# Substitutions in a nanobody against a bacterial chemotaxis protein

The target, a bacterial chemotaxis protein or one domain of it: MVTVDTAWTQQALDSLRVVRRKLYAIPESELGAMSLDDQVKYGDSLHQTGLAILKLEAAKLKGVNDQFKEKEEGLKDAAVRLESDASALADAVKIIRVISDGIKLVTNIVTLLR

The starting nanobody, numbered sequentially rather than by an antibody scheme: EVQLVESGGGLVQAGESLRLSCAASGSLAGANVVGWYRQPPGKQREGVAAILPGNVKLYAESVKGRFAISKANAKNTVYLQMNSLRPEDTAVYYCKVDLMFDEYWGQGTQVTVSS

Here is the predicted structure of the unmutated complex.
């Protein structure tokens, strides 16, 4: 069956794209003024968010395995919460730290994709 | 689980160089971030240098031009070359490795720079 029920995957994608936009919206001048630790968190978070988006886009085309399917609602919940938490903040350092913490749960589930 | 062991610390005079090594018990090929941190006496631990995905290297402003981070995946080792050392560089230096799910820290190696 080619039709794959990936509605929760699509919701996760939509939320992660918002998260990526929040990271890209941080001015380079503000980034440069941050501690090394926060600049590292920014770079890692951007990488992890981009990787998750890429893998989920591929999963929409190819379908998902049973292990991922079991976790799909949890992935959506994690991504939606991450978007909500990041969107509630205006301070760039706080945004980076919230995303850095929350993206780990997302990547844990995304690693189930081949 | 990955264990990290730092070495290469010691007592040196201002202006001298040291090279720190961080040997990992497992593969570093999957690491997202590797880095060096330091804790000066009586102060909070601070970042010194890091390698991000894409081999992007970052340095704290205080060490730019003097320190160089590198990684040898074949040896599962991260290095920190420290040149032109100053008394302010005195600290316990820690290696950190971020894998996808976990971060790992070494036990630290003391670097003392006398004037």
């Amino acid at each position: 069956m080619v039709t794959v029920d990936t509605a929760w995957t699509q919701q996760a994608l939509d939320s992660l794209r918002v998260v990526r936009r929040k990271l890209y919206a941080i001015p380079e001048s503000e980034l440069g003024a941050m501690s090394l630790d926060d600049q590292v968190k920014y770079g890692d978070s951007l990488h992890q968010t981009g990787l998750a988006i890429l893998k989920l886009e591929a999963a929409k085309l190819k379908g998902v395995n049973d292990q991922f399917k079991e976790k799909e609602e949890g992935l959506k919940d994690a991504a939606v919460r991450l978007e909500s938490d990041a969107s509630a903040l205006a301070d760039a350092v706080k945004i980076i730290r919230v995303i850095s913490d929350g993206i780990k749960l997302v990547t844990n589930i995304v690693t189930l994709l081949r | 689980e990955v264990q990290l062991v730092e070495s290469g610390g010691g007592l040196v005079q201002a202006g001298e160089s040291l090279r720190l090594s961080c040997a990992a018990s497992g593969s570093l090929a999957g690491a997202n971030v590797v880095g060096w941190y330091r804790q000066p006496p009586g102060k909070q631990r601070e970042g010194v240098a890091a390698i991000l995905p894409g081999n992007v290297k970052l340095y704290a402003e205080s060490v730019k031009g003097r320190f160089a981070i590198s990684k040898a995946n074949a040896k599962n080792t991260v290095y920190l070359q420290m040149n032109s050392l100053r008394p302010e560089d005195t600290a316990v230096y820690y290696c950190k490795v971020d894998l996808m799910f976990d971060e790992y820290w070494g036990q630290g190696t003391q670097v003392t720079v006398s004037s």

All structures and outcomes here are computed predictions, not laboratory measurements.

## Step 1: Phe101Tyr

Phe101Tyr ranks level with the starting design, which remains the incumbent. In the binder's CDR3, either ring lies against target Thr107, Asn108 and Thr111. The added hydroxyl group comes with a hydrogen bond to the Thr107 backbone, and binder Asp98 is no longer close to target Asp44, but neither change brings a net gain.

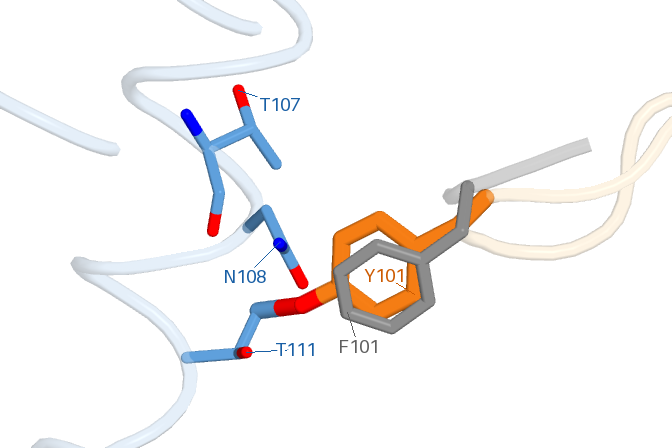
Phe101Tyr beside target Thr107, Asn108 and Thr111, with the old side chain gray, the new one orange and target residues blue. These views use one predicted model apiece and draw its polar contacts as dashes; a bond that most other predictions lack is treated as absent in the text.

## Step 2: Tyr59Ile + Asp98Lys

Tyr59Ile + Asp98Lys ranks higher and becomes the incumbent. In CDR3, Asp98 held a negative charge near the target's likewise negative Asp44; lysine rests against that residue and forms a salt bridge. CDR2 position 59 only grazes target Leu36, before and after. Turning repulsion into attraction is the likelier explanation, although neither substitution is tested alone.

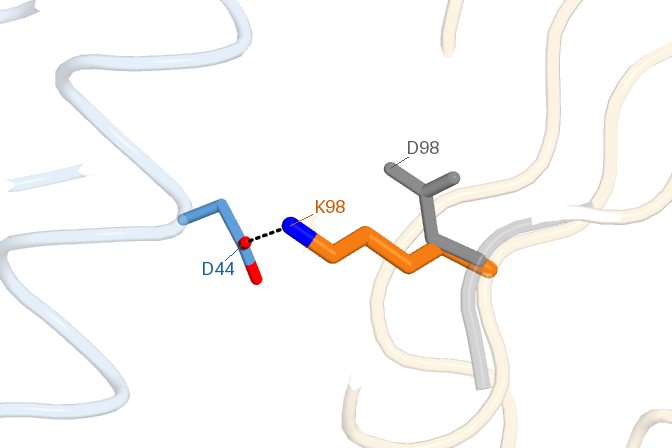
Asp98Lys with target Asp44.

## Step 3: Asn32Ile + Ala50Lys

With Asn32Ile + Ala50Lys, the design ranks far lower, and the prediction cannot place it reliably on the target. Asn32 in CDR1 lightly brushed target Asp44 and Gln48, while Ala50 in CDR2 skimmed target Leu36 and Val40. A long, charged lysine may fit poorly beside those hydrophobic residues, but the isoleucine could also contribute.

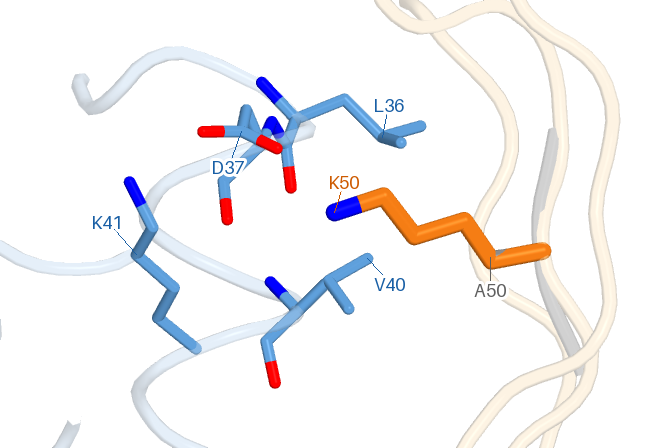
Ala50Lys laid onto the earlier design's pose, with target Leu36, Asp37, Val40 and Lys41.

## Step 4: Leu52His

Leu52His falls far below the incumbent. The CDR2 leucine sat against target Val40, a pairing of aliphatic side chains. Histidine offers a flat, polar ring that plausibly matches this surface poorly, though the variant's position is too uncertain to show new contacts.

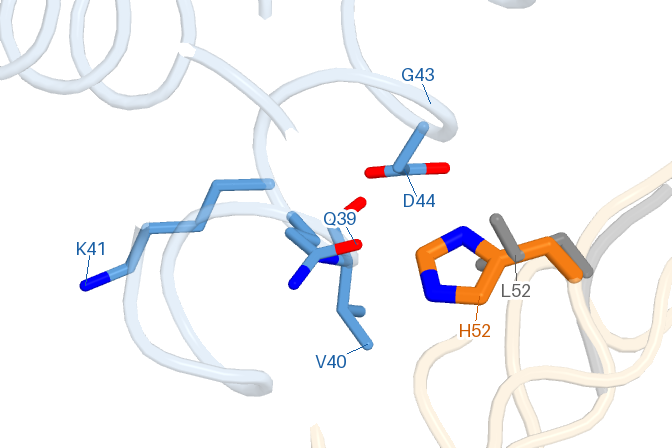
Leu52His laid onto the earlier design's pose, with target Gln39, Val40, Lys41, Gly43 and Asp44.

## Step 5: Ala50Met

Ala50Met also ranks far lower, with no dependable model of the complex. Methionine is hydrophobic, like the target's Leu36 and Val40, which the alanine just reached. The result therefore suggests a shortage of room, which could apply to the earlier lysine as well. A faint contact need not mean there is a cavity to fill.

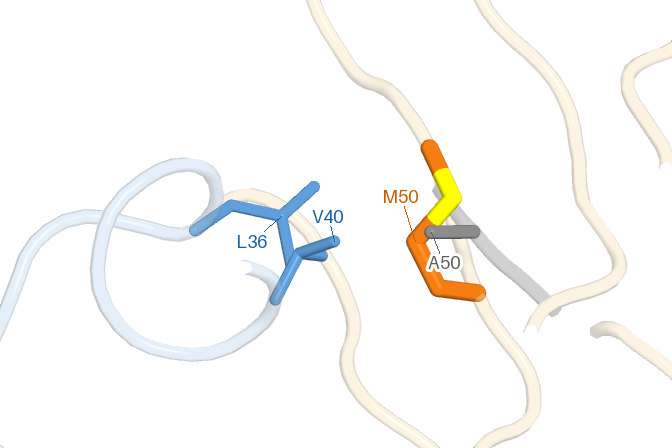
Ala50Met with target Leu36 and Val40.

## Step 6: Leu58Asp

The ranking drops steeply with Leu58Asp, and the binder's placement becomes unclear. Leu58 in CDR2 covered target Leu36, Gln39 and Val40. Aspartate removes hydrophobic surface and brings a carboxylate that would probably be costly to shield from water on this largely nonpolar patch.

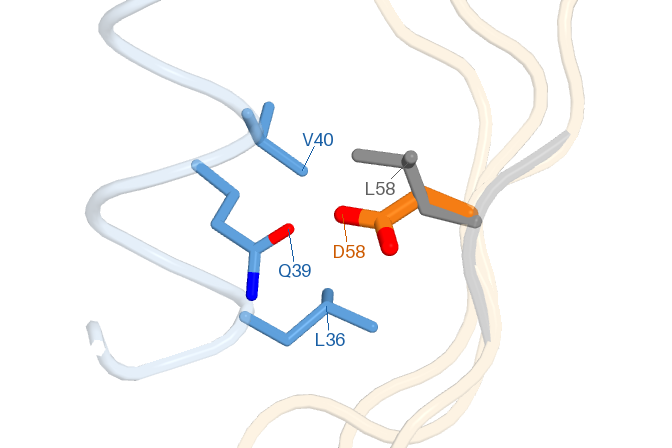
Leu58Asp laid onto the earlier design's pose, with target Leu36, Gln39 and Val40.

## Step 7: Asn32Tyr

Asn32Tyr ranks lower than the incumbent. The binder's asparagine made only glancing contact with target Asp44 and Gln48, and the variant settles into no trustworthy arrangement. A compact amide may suit this polar spot better than a bulky ring, but such light contacts do not establish why.

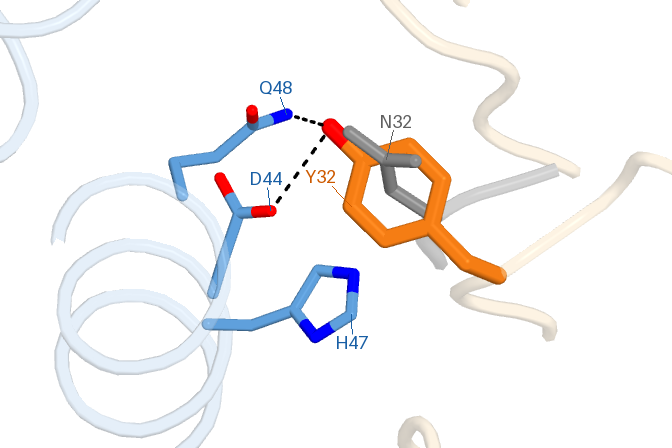
Asn32Tyr with target Asp44, His47 and Gln48.

## Step 8: Val33Arg

Val33Arg ranks far lower and leaves the docking unresolved. Val33 in CDR1 nestled against target Val40 and Asp44. Arginine could in principle pair with the aspartate, but it is probably too long and polar to replace a small, branched side chain beside Val40.

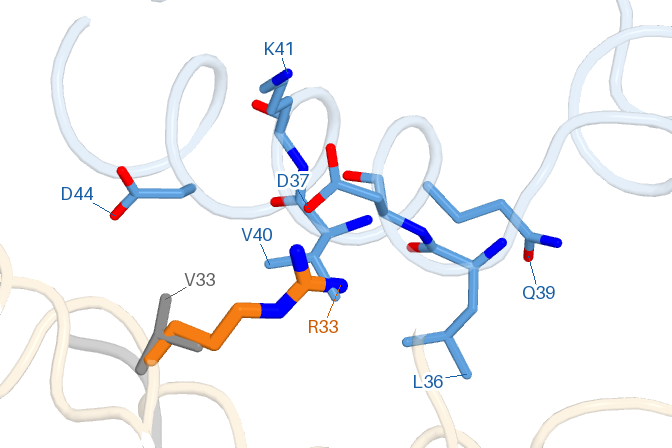
Val33Arg laid onto the earlier design's pose, with target Leu36, Asp37, Gln39, Val40, Lys41 and Asp44.

## Step 9: Leu52Trp

Leu52Trp lands far lower in the ranking, again without a credible binding geometry. Tryptophan retains much of the hydrophobic character that leucine presented to target Val40, but is larger and more rigid. Together with the histidine result, this suggests that shape matters here and that rings fit badly.

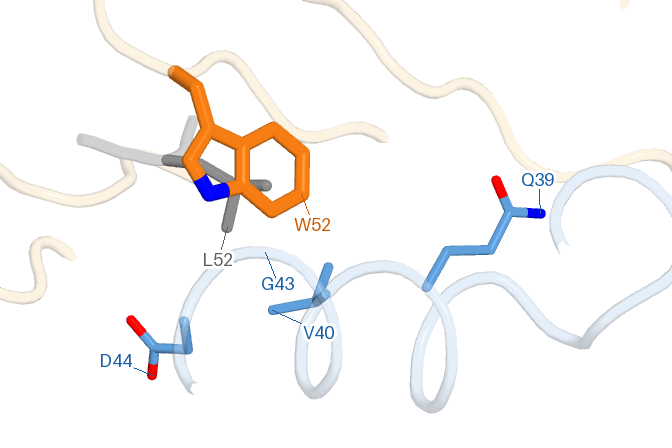
Leu52Trp with target Gln39, Val40, Gly43 and Asp44.

## Step 10: Phe101Thr

Phe101Thr ranks higher and is carried forward. In the incumbent, the ring leaned on target Lys104, Thr107 and Asn108. Threonine keeps contact with Lys104 and Thr107 and forms a hydrogen bond to Asn108, while binder Ala60, in the framework, comes to rest on target Leu36. A small hydroxyl-bearing residue appears to suit this polar helical surface and may let the binder seat differently.

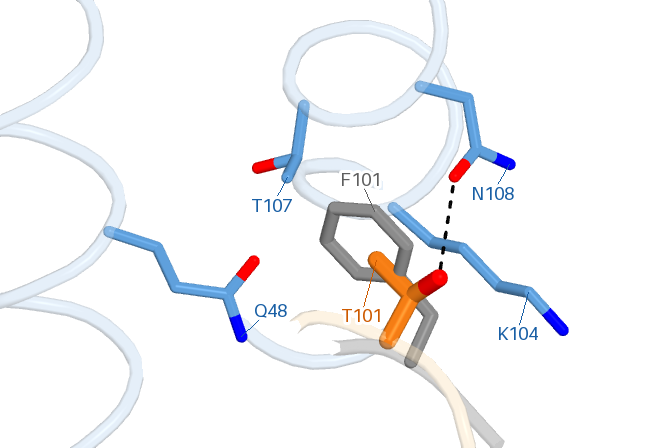
Phe101Thr with target Gln48, Lys104, Thr107 and Asn108.

## Step 11: Lys96Tyr + Met100Leu

Lys96Tyr + Met100Leu ranks higher still, giving a new incumbent. Both positions are in CDR3, and neither residue at 96 touches the target consistently. Met100 contributed a backbone hydrogen bond to target Gln48, whereas Leu100 lies against target Thr107 and Thr111, whose methyl groups offer some nonpolar surface. That contact may explain the gain, but an indirect effect of Tyr96 cannot be excluded.

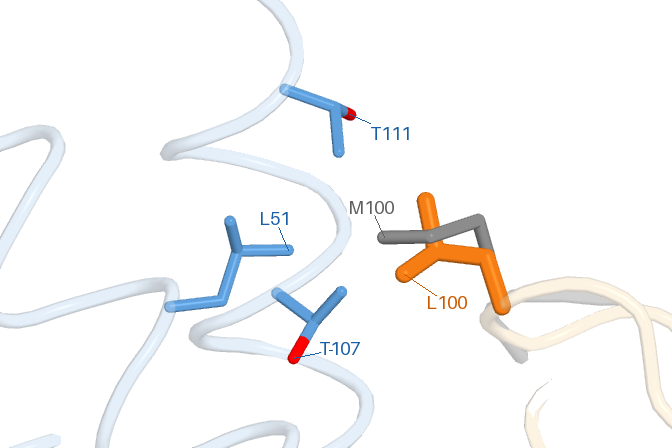
Met100Leu with target Leu51, Thr107 and Thr111.

## Step 12: Ile59Leu + Thr101Gly

Ile59Leu + Thr101Gly ranks far lower. Binder position 59 still only grazes target Leu36. Glycine, lacking a side chain, gives up threonine's contacts with target Lys104 and Thr107 and its hydrogen bond to Asn108; binder Leu100 also loses Thr107. These losses point to glycine, perhaps through a looser loop, although the pair does not isolate it.

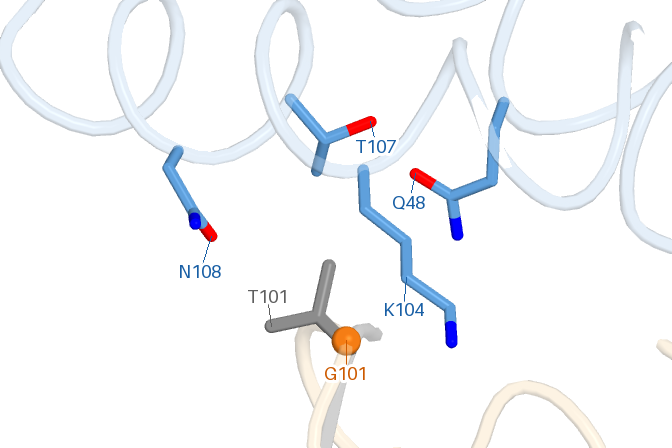
Thr101Gly with target Gln48, Lys104, Thr107 and Asn108.

## Step 13: Pro53Lys

Pro53Lys ranks higher and takes over as the incumbent. Proline and lysine at this CDR2 position both rest against target His47. Binder Lys98 loses its close packing with target Asp44 but keeps the salt bridge. The contacts do not explain the improvement; greater backbone freedom or added positive charge might.

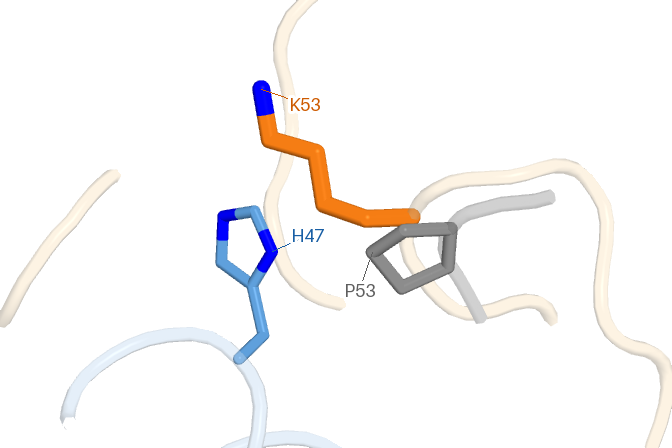
Pro53Lys with target His47.

## Step 14: Leu52Val

Leu52Val ranks lower, so leucine stays. Valine touches the same target residues that leucine does in this incumbent, Val40 and Gly43. Being one carbon smaller, it may fill the space over the glycine less completely, although the contacts alone show no difference.

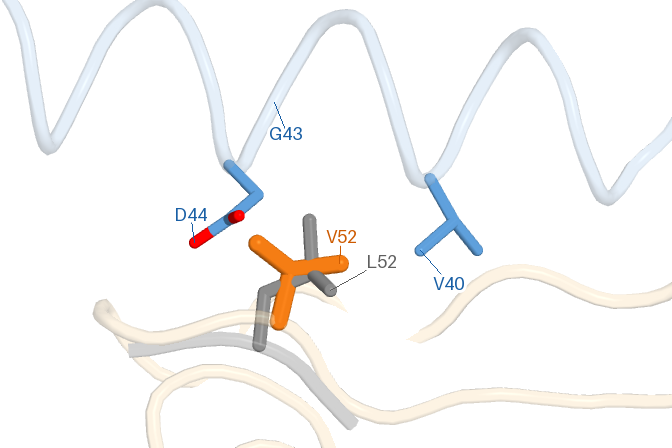
Leu52Val with target Val40, Gly43 and Asp44.

## Step 15: Leu58Asn + Thr101Leu

Leu58Asn + Thr101Leu ranks far below the incumbent. Asn58 hydrogen-bonds to target Gln39 but abandons leucine's coverage of Leu36, Gln39 and Val40. Leu101 touches target Lys104, Thr107 and Asn108 without threonine's hydrogen bond. Binder Ala60 also loses target Leu36, and Leu100 loses a backbone hydrogen bond to target Gln48 that is present in this incumbent. Either substitution could be responsible, since each seems mismatched in polarity to its site.

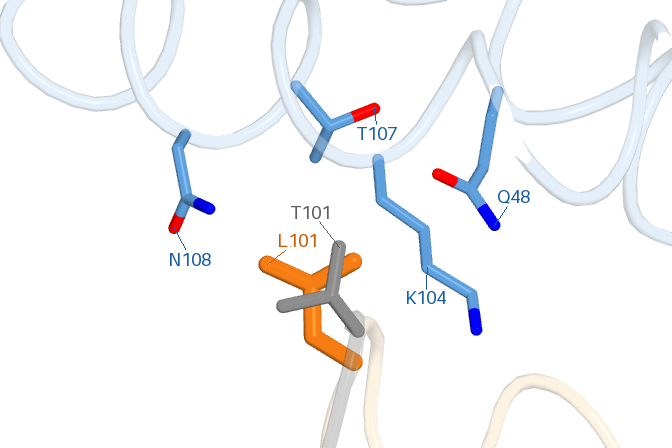
Thr101Leu with target Gln48, Lys104, Thr107 and Asn108.

## Step 16: Leu52Ile

Leu52Ile ranks about the same, and the incumbent is retained. Isoleucine stays against target Gly43 but loses leucine's contact with Val40. Since valine kept both and fared worse, an aliphatic side chain of leucine's volume seems to matter more than exactly which residues it touches.

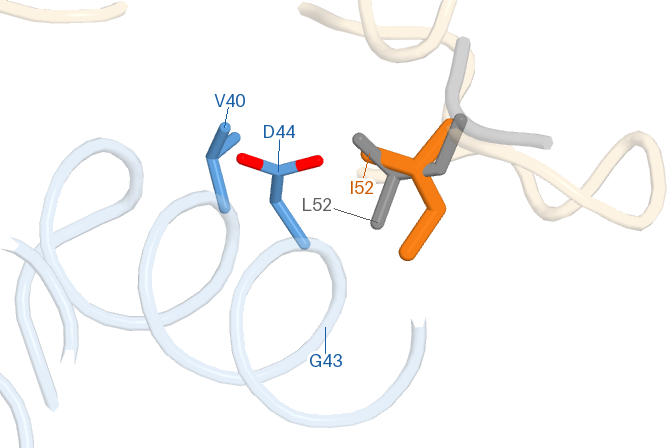
Leu52Ile with target Val40, Gly43 and Asp44.

## Step 17: Leu58Glu + Thr101Phe

For Leu58Glu + Thr101Phe the ranking is far lower, and no reliable complex emerges. Glutamate brings charge to the target's Leu36 and Val40, which Leu58 covered, while phenylalanine removes the hydroxyl that bonded to target Asn108. Earlier designs docked with Phe101, so glutamate is the stronger suspect, in keeping with Leu58Asp.

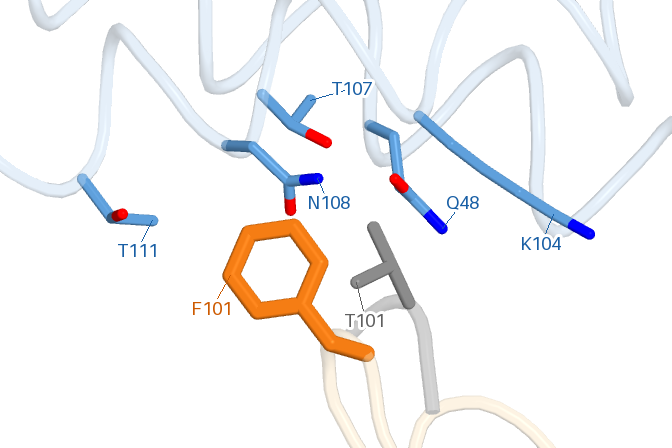
Thr101Phe with target Gln48, Lys104, Thr107, Asn108 and Thr111.

## Step 18: Asn32Pro + Lys53Tyr

Asn32Pro + Lys53Tyr ranks far lower and is set aside. In this incumbent Asn32 hydrogen-bonds to target Asp44; proline cannot donate that bond and merely brushes Asp44, His47 and Gln48. Tyr53 preserves lysine's contact with target His47, and binder Lys98 regains close packing with Asp44. The lost bond or a constrained CDR1 may be the cause, but tyrosine's share is unknown.

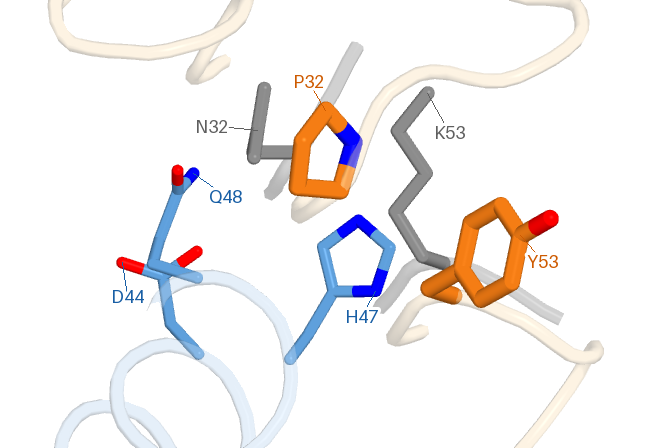
Asn32Pro and Lys53Tyr with target Asp44, His47 and Gln48.

## The resulting design and the target's preferences

The best design is the incumbent from step 13, carrying Pro53Lys + Tyr59Ile + Lys96Tyr + Asp98Lys + Met100Leu + Phe101Thr. It ranks far higher than the start, and its interface is predicted with confidence.

Its sequence: EVQLVESGGGLVQAGESLRLSCAASGSLAGANVVGWYRQPPGKQREGVAAILKGNVKLIAESVKGRFAISKANAKNTVYLQMNSLRPEDTAVYYCYVKLLTDEYWGQGTQVTVSS

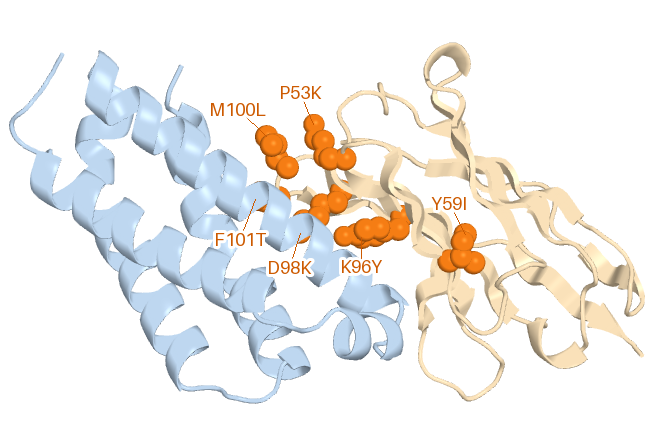
The whole final complex, with the target pale blue, the binder pale orange and side chains that differ from the start as orange spheres.

On the helical patch formed by target Leu36, Gln39, Val40 and Gly43, the predictions favor closely fitted aliphatic residues in the binder: Val33, a small Ala50, leucine or isoleucine at 52, and Leu58, with Ala60 alongside. Framework Tyr37, never varied, hydrogen-bonds to target Asp37.

Around target Asp44, they favor positive charge and hydrogen-bond donors, supplied by binder Lys98 and Asn32, and they prefer lysine to proline at binder position 53, against target His47. On the target's Lys104 to Thr111 stretch, the favored design places a small, polar Thr101 at Asn108 and Leu100 against Thr111, with the Leu100 backbone bonded to target Gln48.

The predictions argue against long side chains at binder positions 33 and 50, rings or the smaller valine at 52, tyrosine at 32, and acidic or polar residues at 58. On evidence from paired substitutions only, they also discourage aspartate at 98, proline at 32 and glycine at 101.